# Shaping a minibinder against an acyl carrier protein

The starting design is a 67-residue helical minibinder that lays its first and third helices against an acyl carrier protein from Nocardiopsis.

Target sequence: MTDSVDGVSELRAWLIEEVARRTATDPRRVDPALPFSALGLTSRGAAELTGALEVHMGRPVPTLLAWQYPSIDTLARHLVTGAHPAAAAGPAPAAGAPAEEPFRR

Starting binder sequence: PTLSPEERAKLDRFVIDVMVESGVSEAEIERIMRKMKRLGDREYIRYTQRTLRQILRAAERARRAAR

Folding the sequences together gives this model.
Amino acid sequence: MTDSVDGVSELRAWLIEEVARRTATDPRRVDPALPFSALGLTSRGAAELTGALEVHMGRPVPTLLAWQYPSIDTLARHLVTGAHPAAAAGPAPAAGAPAEEPFRR
Amino acid sequence: PTLSPEERAKLDRFVIDVMVESGVSEAEIERIMRKMKRLGDREYIRYTQRTLRQILRAAERARRAAR
Repeated sequence: MTDSVDGVSELRAWLIEEVARRTATDPRRVDPALPFSALGLTSRGAAELTGALEVHMGRPVPTLLAWQYPSIDTLARHLVTGAHPAAAAGPAPAAGAPAEEPFRR
Repeated sequence: PTLSPEERAKLDRFVIDVMVESGVSEAEIERIMRKMKRLGDREYIRYTQRTLRQILRAAERARRAAR
């Protein structure tokens, strides 16, 4: 099935176009695996991207997701498959269960 | 809590960059950073998300008003 896979692809394409517009670059040159900063977005531009996403998707998109998931691929995958807070681990691969804190208590 | 000191420093920089880029005054930036410094990790994350949202909404409102 695979509406989630189709959803990731749709969102990735939308983000590629949006980043290309904000950086005045060719969408085909936007590498969705690179951090937004490497694509030429400012920190404000990356944060604003979450607001544009919120409007596009019709649901809340926390601003810090641009920092937590700092590439098109990671952000799109998170928004389609992991919309719940359990995935909000920050930029480090702080994987869900370091000794201190999964919220699964 | 889940944020290392290094992660906190990186997130602080991201938030500062957004504030500076959005034209937030130095006094307001100092007040916000002082508050962030006192917060535990969960409250720090919530506060920064709320603060960034407010800053971006205010900047967008100002852009619309200028049109």

The binder's first helix runs past the target's Ser43, Arg44, Leu64 and Trp67, while its third covers the target's Pro62 to Leu64, Ala47 and Glu48. All structures and binding effects here are computed, and none has been tested by experiment. Each trial changes the current lead, the best binder so far.

## D17E and L56F

The binder's Asp17 hydrogen-bonds to the target's Ser43, and Leu56 rests on the target's Ala47 and Glu48. Are D17E and L56F tolerated without loss of predicted affinity?

No, predicted affinity falls sharply, and the starting design stays. The variant has no reliable placement, so contacts cannot explain the loss. Both side chains grow, and either may overfill its space.

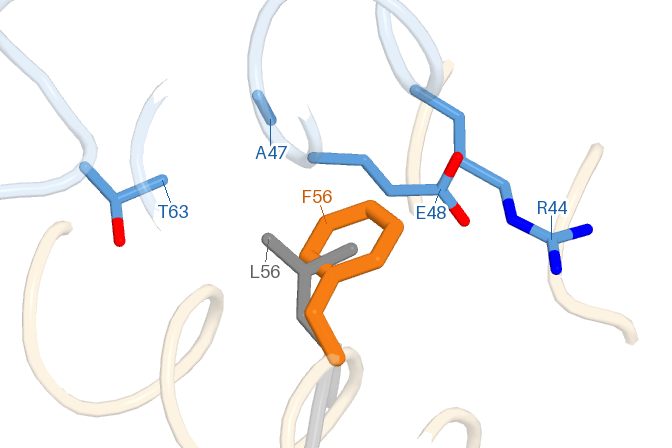
L56F overlaid on the earlier pose near Arg44, Ala47, Glu48 and Thr63, with the old side chain gray, the new one orange and target residues blue. Each close-up shows one of several predicted models, with close polar atoms joined by dashes; the description keeps to bonds found in a majority of the models.

## K10S and R42M

The binder's Lys10 grazes the target's Trp67, and Arg42 grazes the target's Glu101. How do K10S and R42M alter recognition?

Predicted recognition improves greatly, making this the current lead. The binder shifts, and Ser10 packs against Trp67 and hydrogen-bonds to it, while Met42 finds no steady partner. A short hydroxyl side chain may suit the tryptophan better than a long, flexible lysine, though neither change is tested alone.

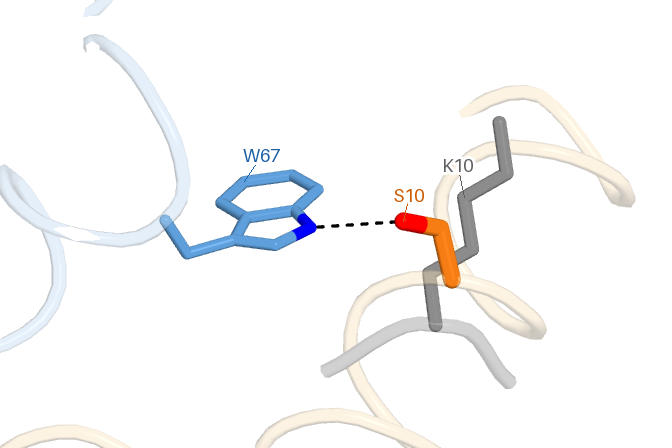
K10S beside the target's Trp67.

## D17S and R53M

The binder's Asp17 packs and hydrogen-bonds against the target's Ser43, while Arg53 only brushes the target's Thr63. Might the D17S, R53M variant be expected to bind more poorly?

Yes, poorer binding is expected, and it is set aside. Ser17 hardly reaches Ser43, Met53 still only brushes Thr63, and the binder's Arg63 loses its salt bridge to the target's Glu48. Serine may be too short to replace the aspartate.

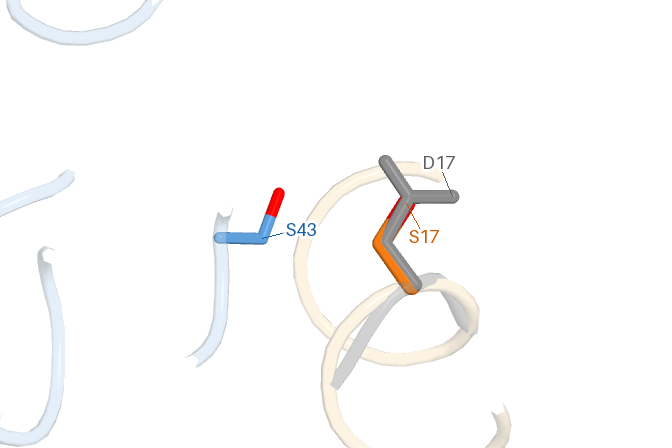
D17S near the target's Ser43, with the old binder overlaid on the new pose.

## S22Y and L52Q

The binder's Ser22 skims the target's Arg44, and Leu52 packs on the target's Thr63 and Leu64. Are S22Y and L52Q predicted to harm binding?

Yes, severely, and the current lead stands. No dependable pose emerges. A polar amide may be a poor substitute for leucine against this partly nonpolar patch, or the tyrosine may crowd Arg44.

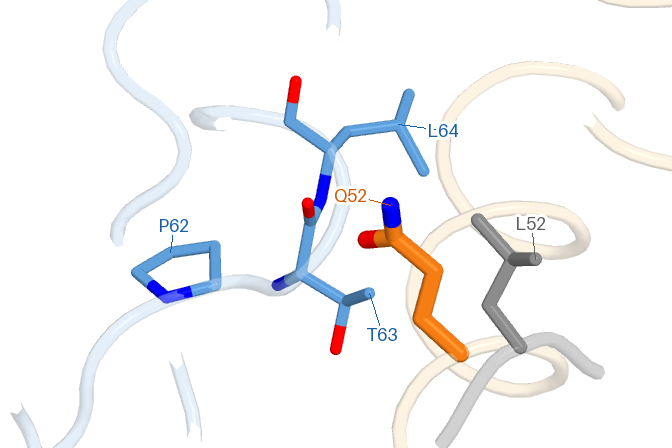
L52Q overlaid on the earlier pose near the target's Pro62, Thr63 and Leu64.

## E21Y and S22Q

The binder's Glu21 hydrogen-bonds to the backbone of the target's Ser43 and Arg44, with Ser22 lightly touching Arg44 next door. Does modeled affinity survive E21Y and S22Q?

No, much of it is lost, so both are dropped. The pose is too uncertain to read, but a rigid tyrosine ring probably cannot reproduce the glutamate's backbone bonds.

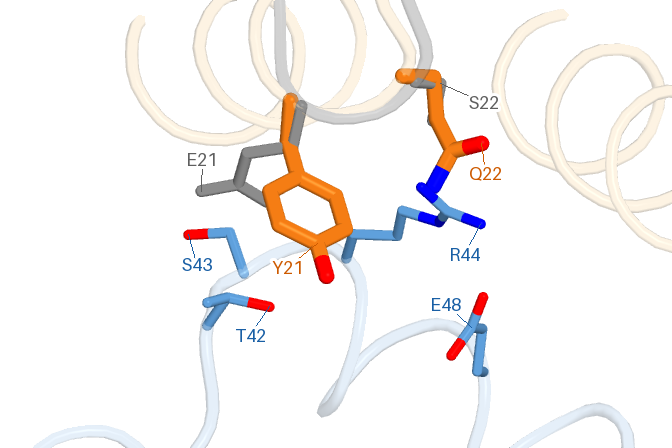
E21Y and S22Q overlaid on the earlier pose near the target's Thr42, Ser43, Arg44 and Glu48.

## T2Y and I45V

The binder's Thr2 sits in a loop without steady target contact, and Ile45 now just reaches the target's Leu64. What do T2Y and I45V do to recognition?

Predicted recognition is about unchanged, and the current lead stays. Although the pose shifts, Tyr2 finds no partner and Val45 still skims Leu64. Such marginal contacts probably leave little to lose.

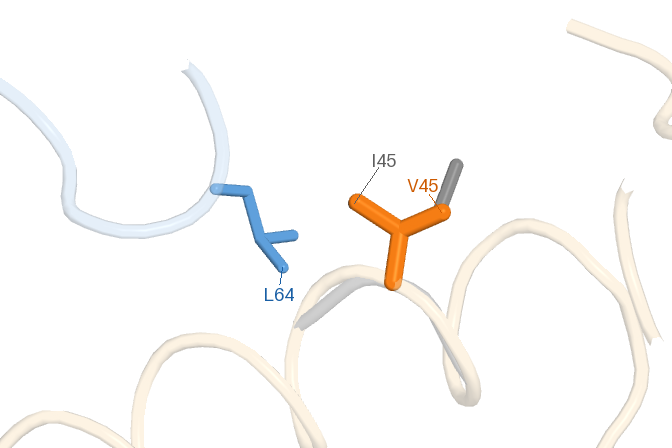
I45V near the target's Leu64, with the old binder overlaid on the new pose.

## P1L, L52E and L56H

The binder's Pro1 has no steady partner, Leu52 lies on the target's Thr63 and Leu64, and Leu56 covers the target's Ala47. Should we expect poorer binding from P1L, L52E and L56H?

Yes, far poorer binding is expected, and none is kept. No pose can be trusted. Burying a charge and a polar ring where leucines packed is likely costly, and this is again a loss involving positions 52 and 56.

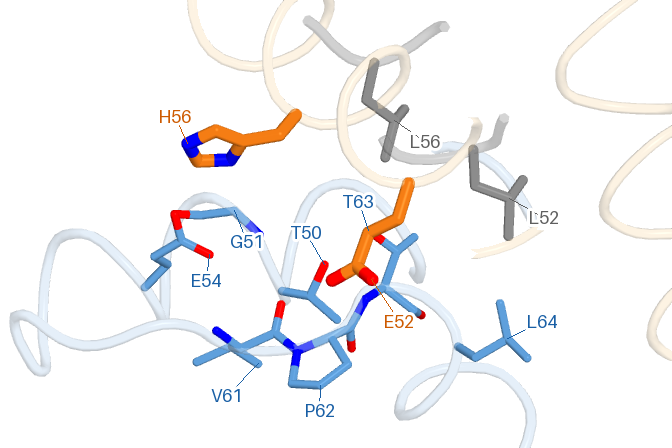
L52E and L56H overlaid on the earlier pose near the target's Thr50, Gly51, Glu54 and Val61 to Leu64.

## E7R, S22A and Q49E

The binder's Glu7 packs on the target's Trp67, Ser22 grazes its Arg44, and Gln49 leans on its Leu64. Are E7R, S22A and Q49E deleterious to modeled binding?

No, they are predicted to help, and the variant becomes the current lead. Arg7 and Ala22 keep their predecessors' contacts. Glu49 packs along the target's Pro62 to Leu64 and hydrogen-bonds to the backbone of Thr63 and Leu64 and to the Thr63 side chain. The binder's Arg53 also bonds to the target's Val61 backbone. A carboxylate suits backbone NH groups and a hydroxyl, making Glu49 a plausible contributor.

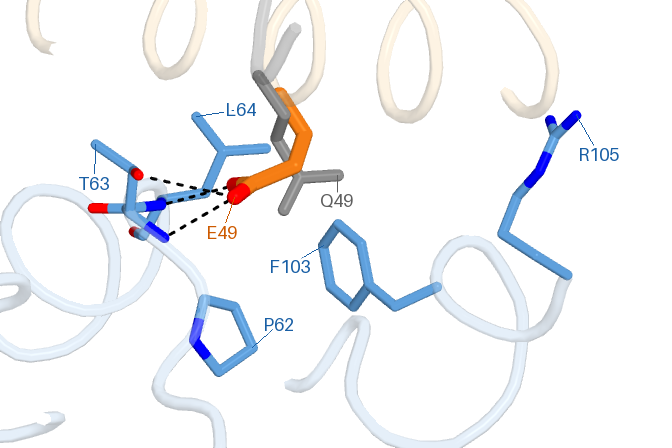
Q49E with the target's Pro62, Thr63, Leu64, Phe103 and Arg105.

## A22S and E49Q

The binder's Ala22 lightly touches the target's Arg44, and Glu49 grips the target's Pro62 to Leu64. Can A22S and E49Q be restored without losing predicted affinity?

No, predicted affinity drops, so the current lead holds. Ser22 still skims Arg44. Gln49 keeps the packing and backbone bonds but loses the bond to the Thr63 side chain, and the binder's Glu21 leaves the target's Thr42. Since Arg7 remains, it apparently cannot deliver the previous gain alone.

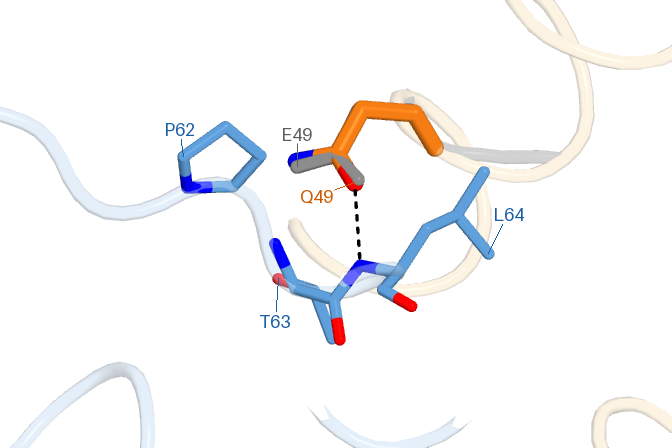
E49Q near the target's Pro62, Thr63 and Leu64, with the old binder overlaid on the new pose.

## P1M and E21Q

The binder's Pro1 makes no lasting contact, whereas Glu21 packs along the target's Thr42 to Arg44 and bonds to the backbone there. How do P1M and E21Q affect recognition?

Modeled recognition stays about level, and neither is adopted. Met1 remains free. In a shifted pose, Gln21 packs only on Arg44 but preserves the hydrogen bonds. Shape and bonding ability therefore seem to matter more here than negative charge.

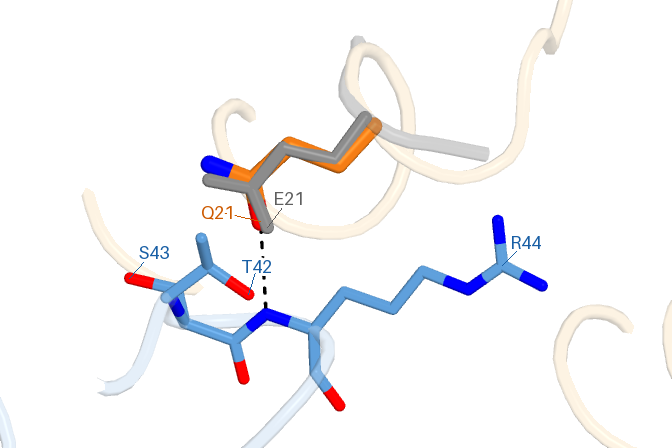
E21Q beside the target's Thr42, Ser43 and Arg44.

## S10A and E49D

The binder's Ser10 hydrogen-bonds to the target's Trp67, and Glu49 bonds to the target's Thr63 and Leu64. Might S10A with E49D be expected to weaken binding?

Yes, much weaker binding is expected, and the pair is discarded. Ala10, lacking a hydroxyl, scarcely meets Trp67. Asp49 keeps the backbone bonds but loses its packing and side-chain bond with Thr63, probably because it is shorter. Both losses may count.

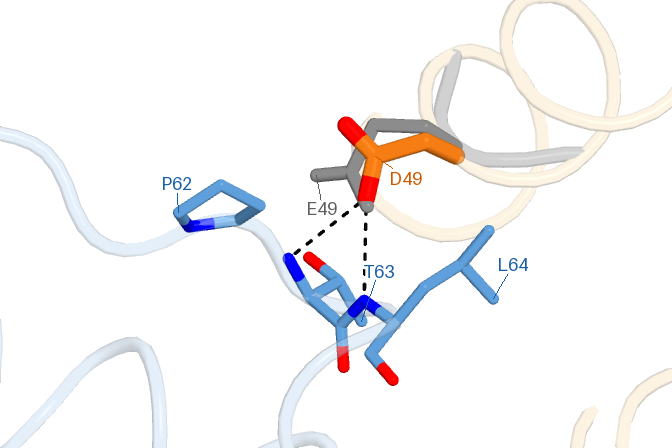
E49D near the target's Pro62, Thr63 and Leu64, with the old binder overlaid on the new pose.

## R46E and Y47H

The binder's Arg46 and Tyr47, in the third helix, have no steady contact with the target. Are R46E and Y47H detrimental to predicted binding?

Yes, predicted binding worsens, and they are left behind. Neither new residue gains a partner, and the binder's Thr48 replaces Ile45 against the target's Leu64. These contacts offer no clear explanation.

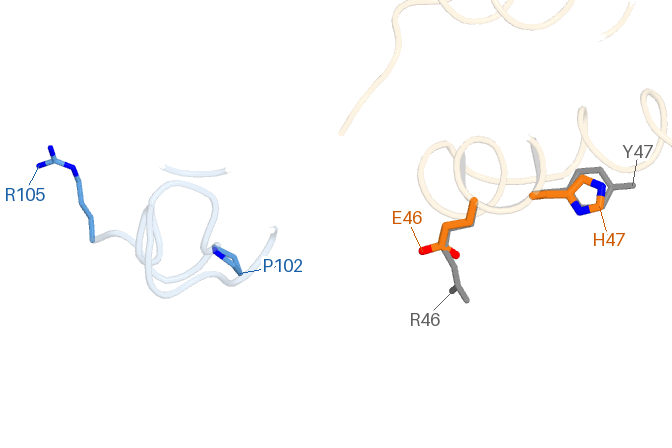
R46E and Y47H with the target's Pro102 and Arg105.

## F14W, A22Q and I45L

The binder's Phe14 packs on the target's Ser43 and Trp67, Ala22 brushes its Arg44, and Ile45 rests on its Leu64. Are F14W, A22Q and I45L tolerated in the prediction?

Yes, with computed affinity about unchanged, so the current lead remains. Trp14 extends to the target's Ala47 and Ala66, Gln22 bonds to Arg44, and Leu45 keeps Leu64. However, the binder's Asp17 and Glu21 lose their bonds to Ser43, and Arg53 loses the target's Val61. Gains and losses may cancel. Tolerance of Gln22 here also points toward Tyr21 in the earlier E21Y, S22Q loss.

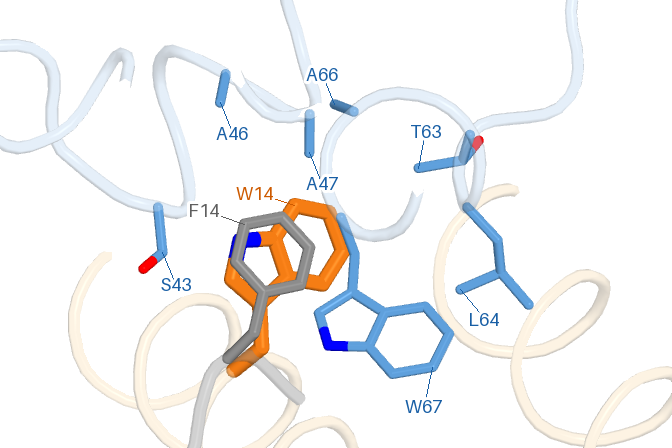
F14W among the target's Ser43, Ala46, Ala47, Thr63, Leu64, Ala66 and Trp67.

## R7E and E49N

The binder's Arg7 lies against the target's Trp67, and Glu49 holds the target's Pro62 to Leu64. How does recognition respond to R7E and E49N?

Predicted recognition worsens, and the variant is passed over. The pose moves, and Glu7 trades Trp67 for the target's Ala99 and Glu100. Asn49 retains the backbone bonds but packs only on Leu64. Like glutamine and aspartate, it misses the Thr63 side-chain bond, suggesting that glutamate's length and charge both matter.

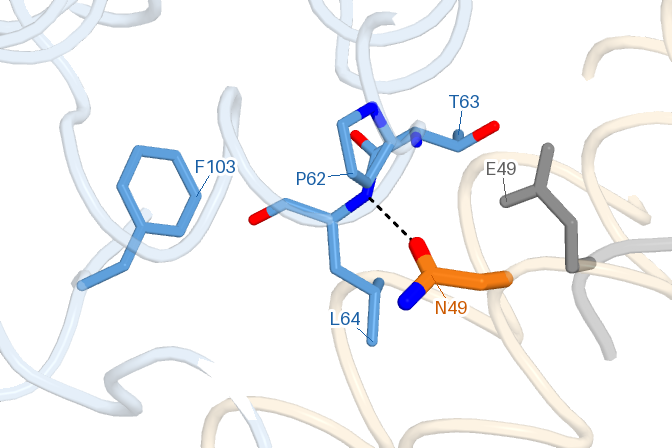
E49N with the target's Pro62, Thr63, Leu64 and Phe103.

## G23Y and R63E

The binder's Gly23 sits in a loop with no steady partner, and Arg63 just touches the target's like-charged Arg44. Would G23Y and R63E be expected to bind the target more poorly?

No, the variant should bind better by prediction, and it becomes the current lead. Tyr23 only grazes Arg44, while Glu63 forms a salt bridge with it. Turning repulsion into attraction is the likeliest reason, although the changes are not separated.

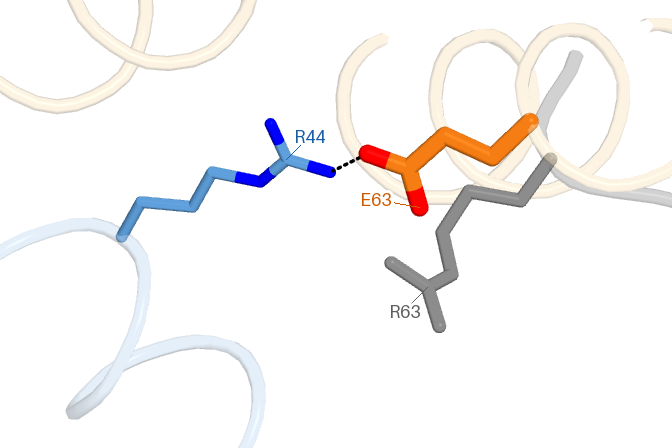
R63E beside the target's Arg44, with the old binder overlaid on the new pose.

## L11K and E21K

The binder's Leu11 packs on the target's Leu64 and Trp67, and Glu21 bonds to the backbone of the target's Ser43 and Arg44. Are L11K and E21K deleterious to computed binding?

Yes, strongly, and the current lead is retained. No credible pose is found. Lys11 would bring charge into a greasy patch, while Lys21 would face a positive arginine and could not accept backbone hydrogen bonds.

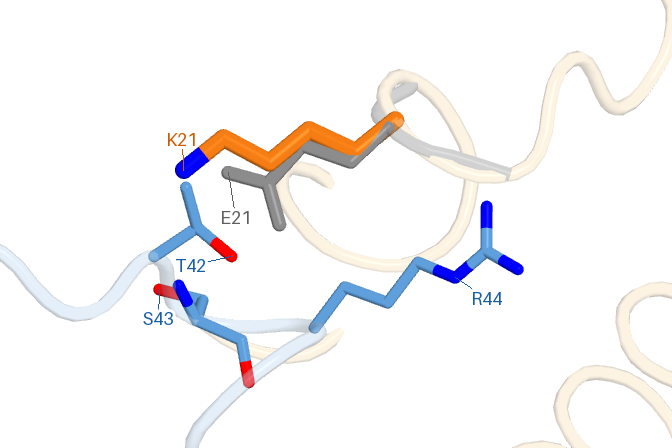
E21K overlaid on the earlier pose near the target's Thr42, Ser43 and Arg44.

## What this target wants

The best design carries E7R, K10S, S22A, G23Y, R42M, Q49E and R63E. It has a confidently modeled interface and is predicted to bind far better than the starting design.

Final binder sequence: PTLSPERRASLDRFVIDVMVEAYVSEAEIERIMRKMKRLGDMEYIRYTERTLRQILRAAERAERAAR

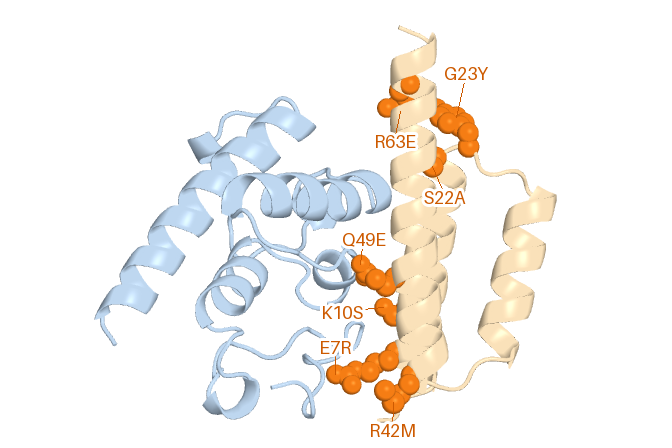
The final complex, with the target pale blue, the binder pale orange and side chains that differ from the start as orange spheres.

The predictions favor hydrogen-bond acceptors facing the target's backbone: glutamate at binder position 49 for Thr63 and Leu64, and glutamate or glutamine at 21 for Ser43 and Arg44. They also favor serine at 10 for the target's Trp67, aspartate at 17 for its Ser43, and glutamate at 63 for its Arg44. In the final model, the binder's Arg53 pairs with the target's Glu54, and Met42 packs on the target's Phe103.

Nonpolar packing comes from the binder's Leu11, Phe14, Val18, Ile45, Leu52 and Leu56, with some latitude at 14 and 45. Because the changes come in groups, individual preferences remain inferences. The predictions argue against polar or charged replacements for those leucines, a bulky ring at 56, tyrosine or lysine at 21, and a shorter or neutral side chain at 49.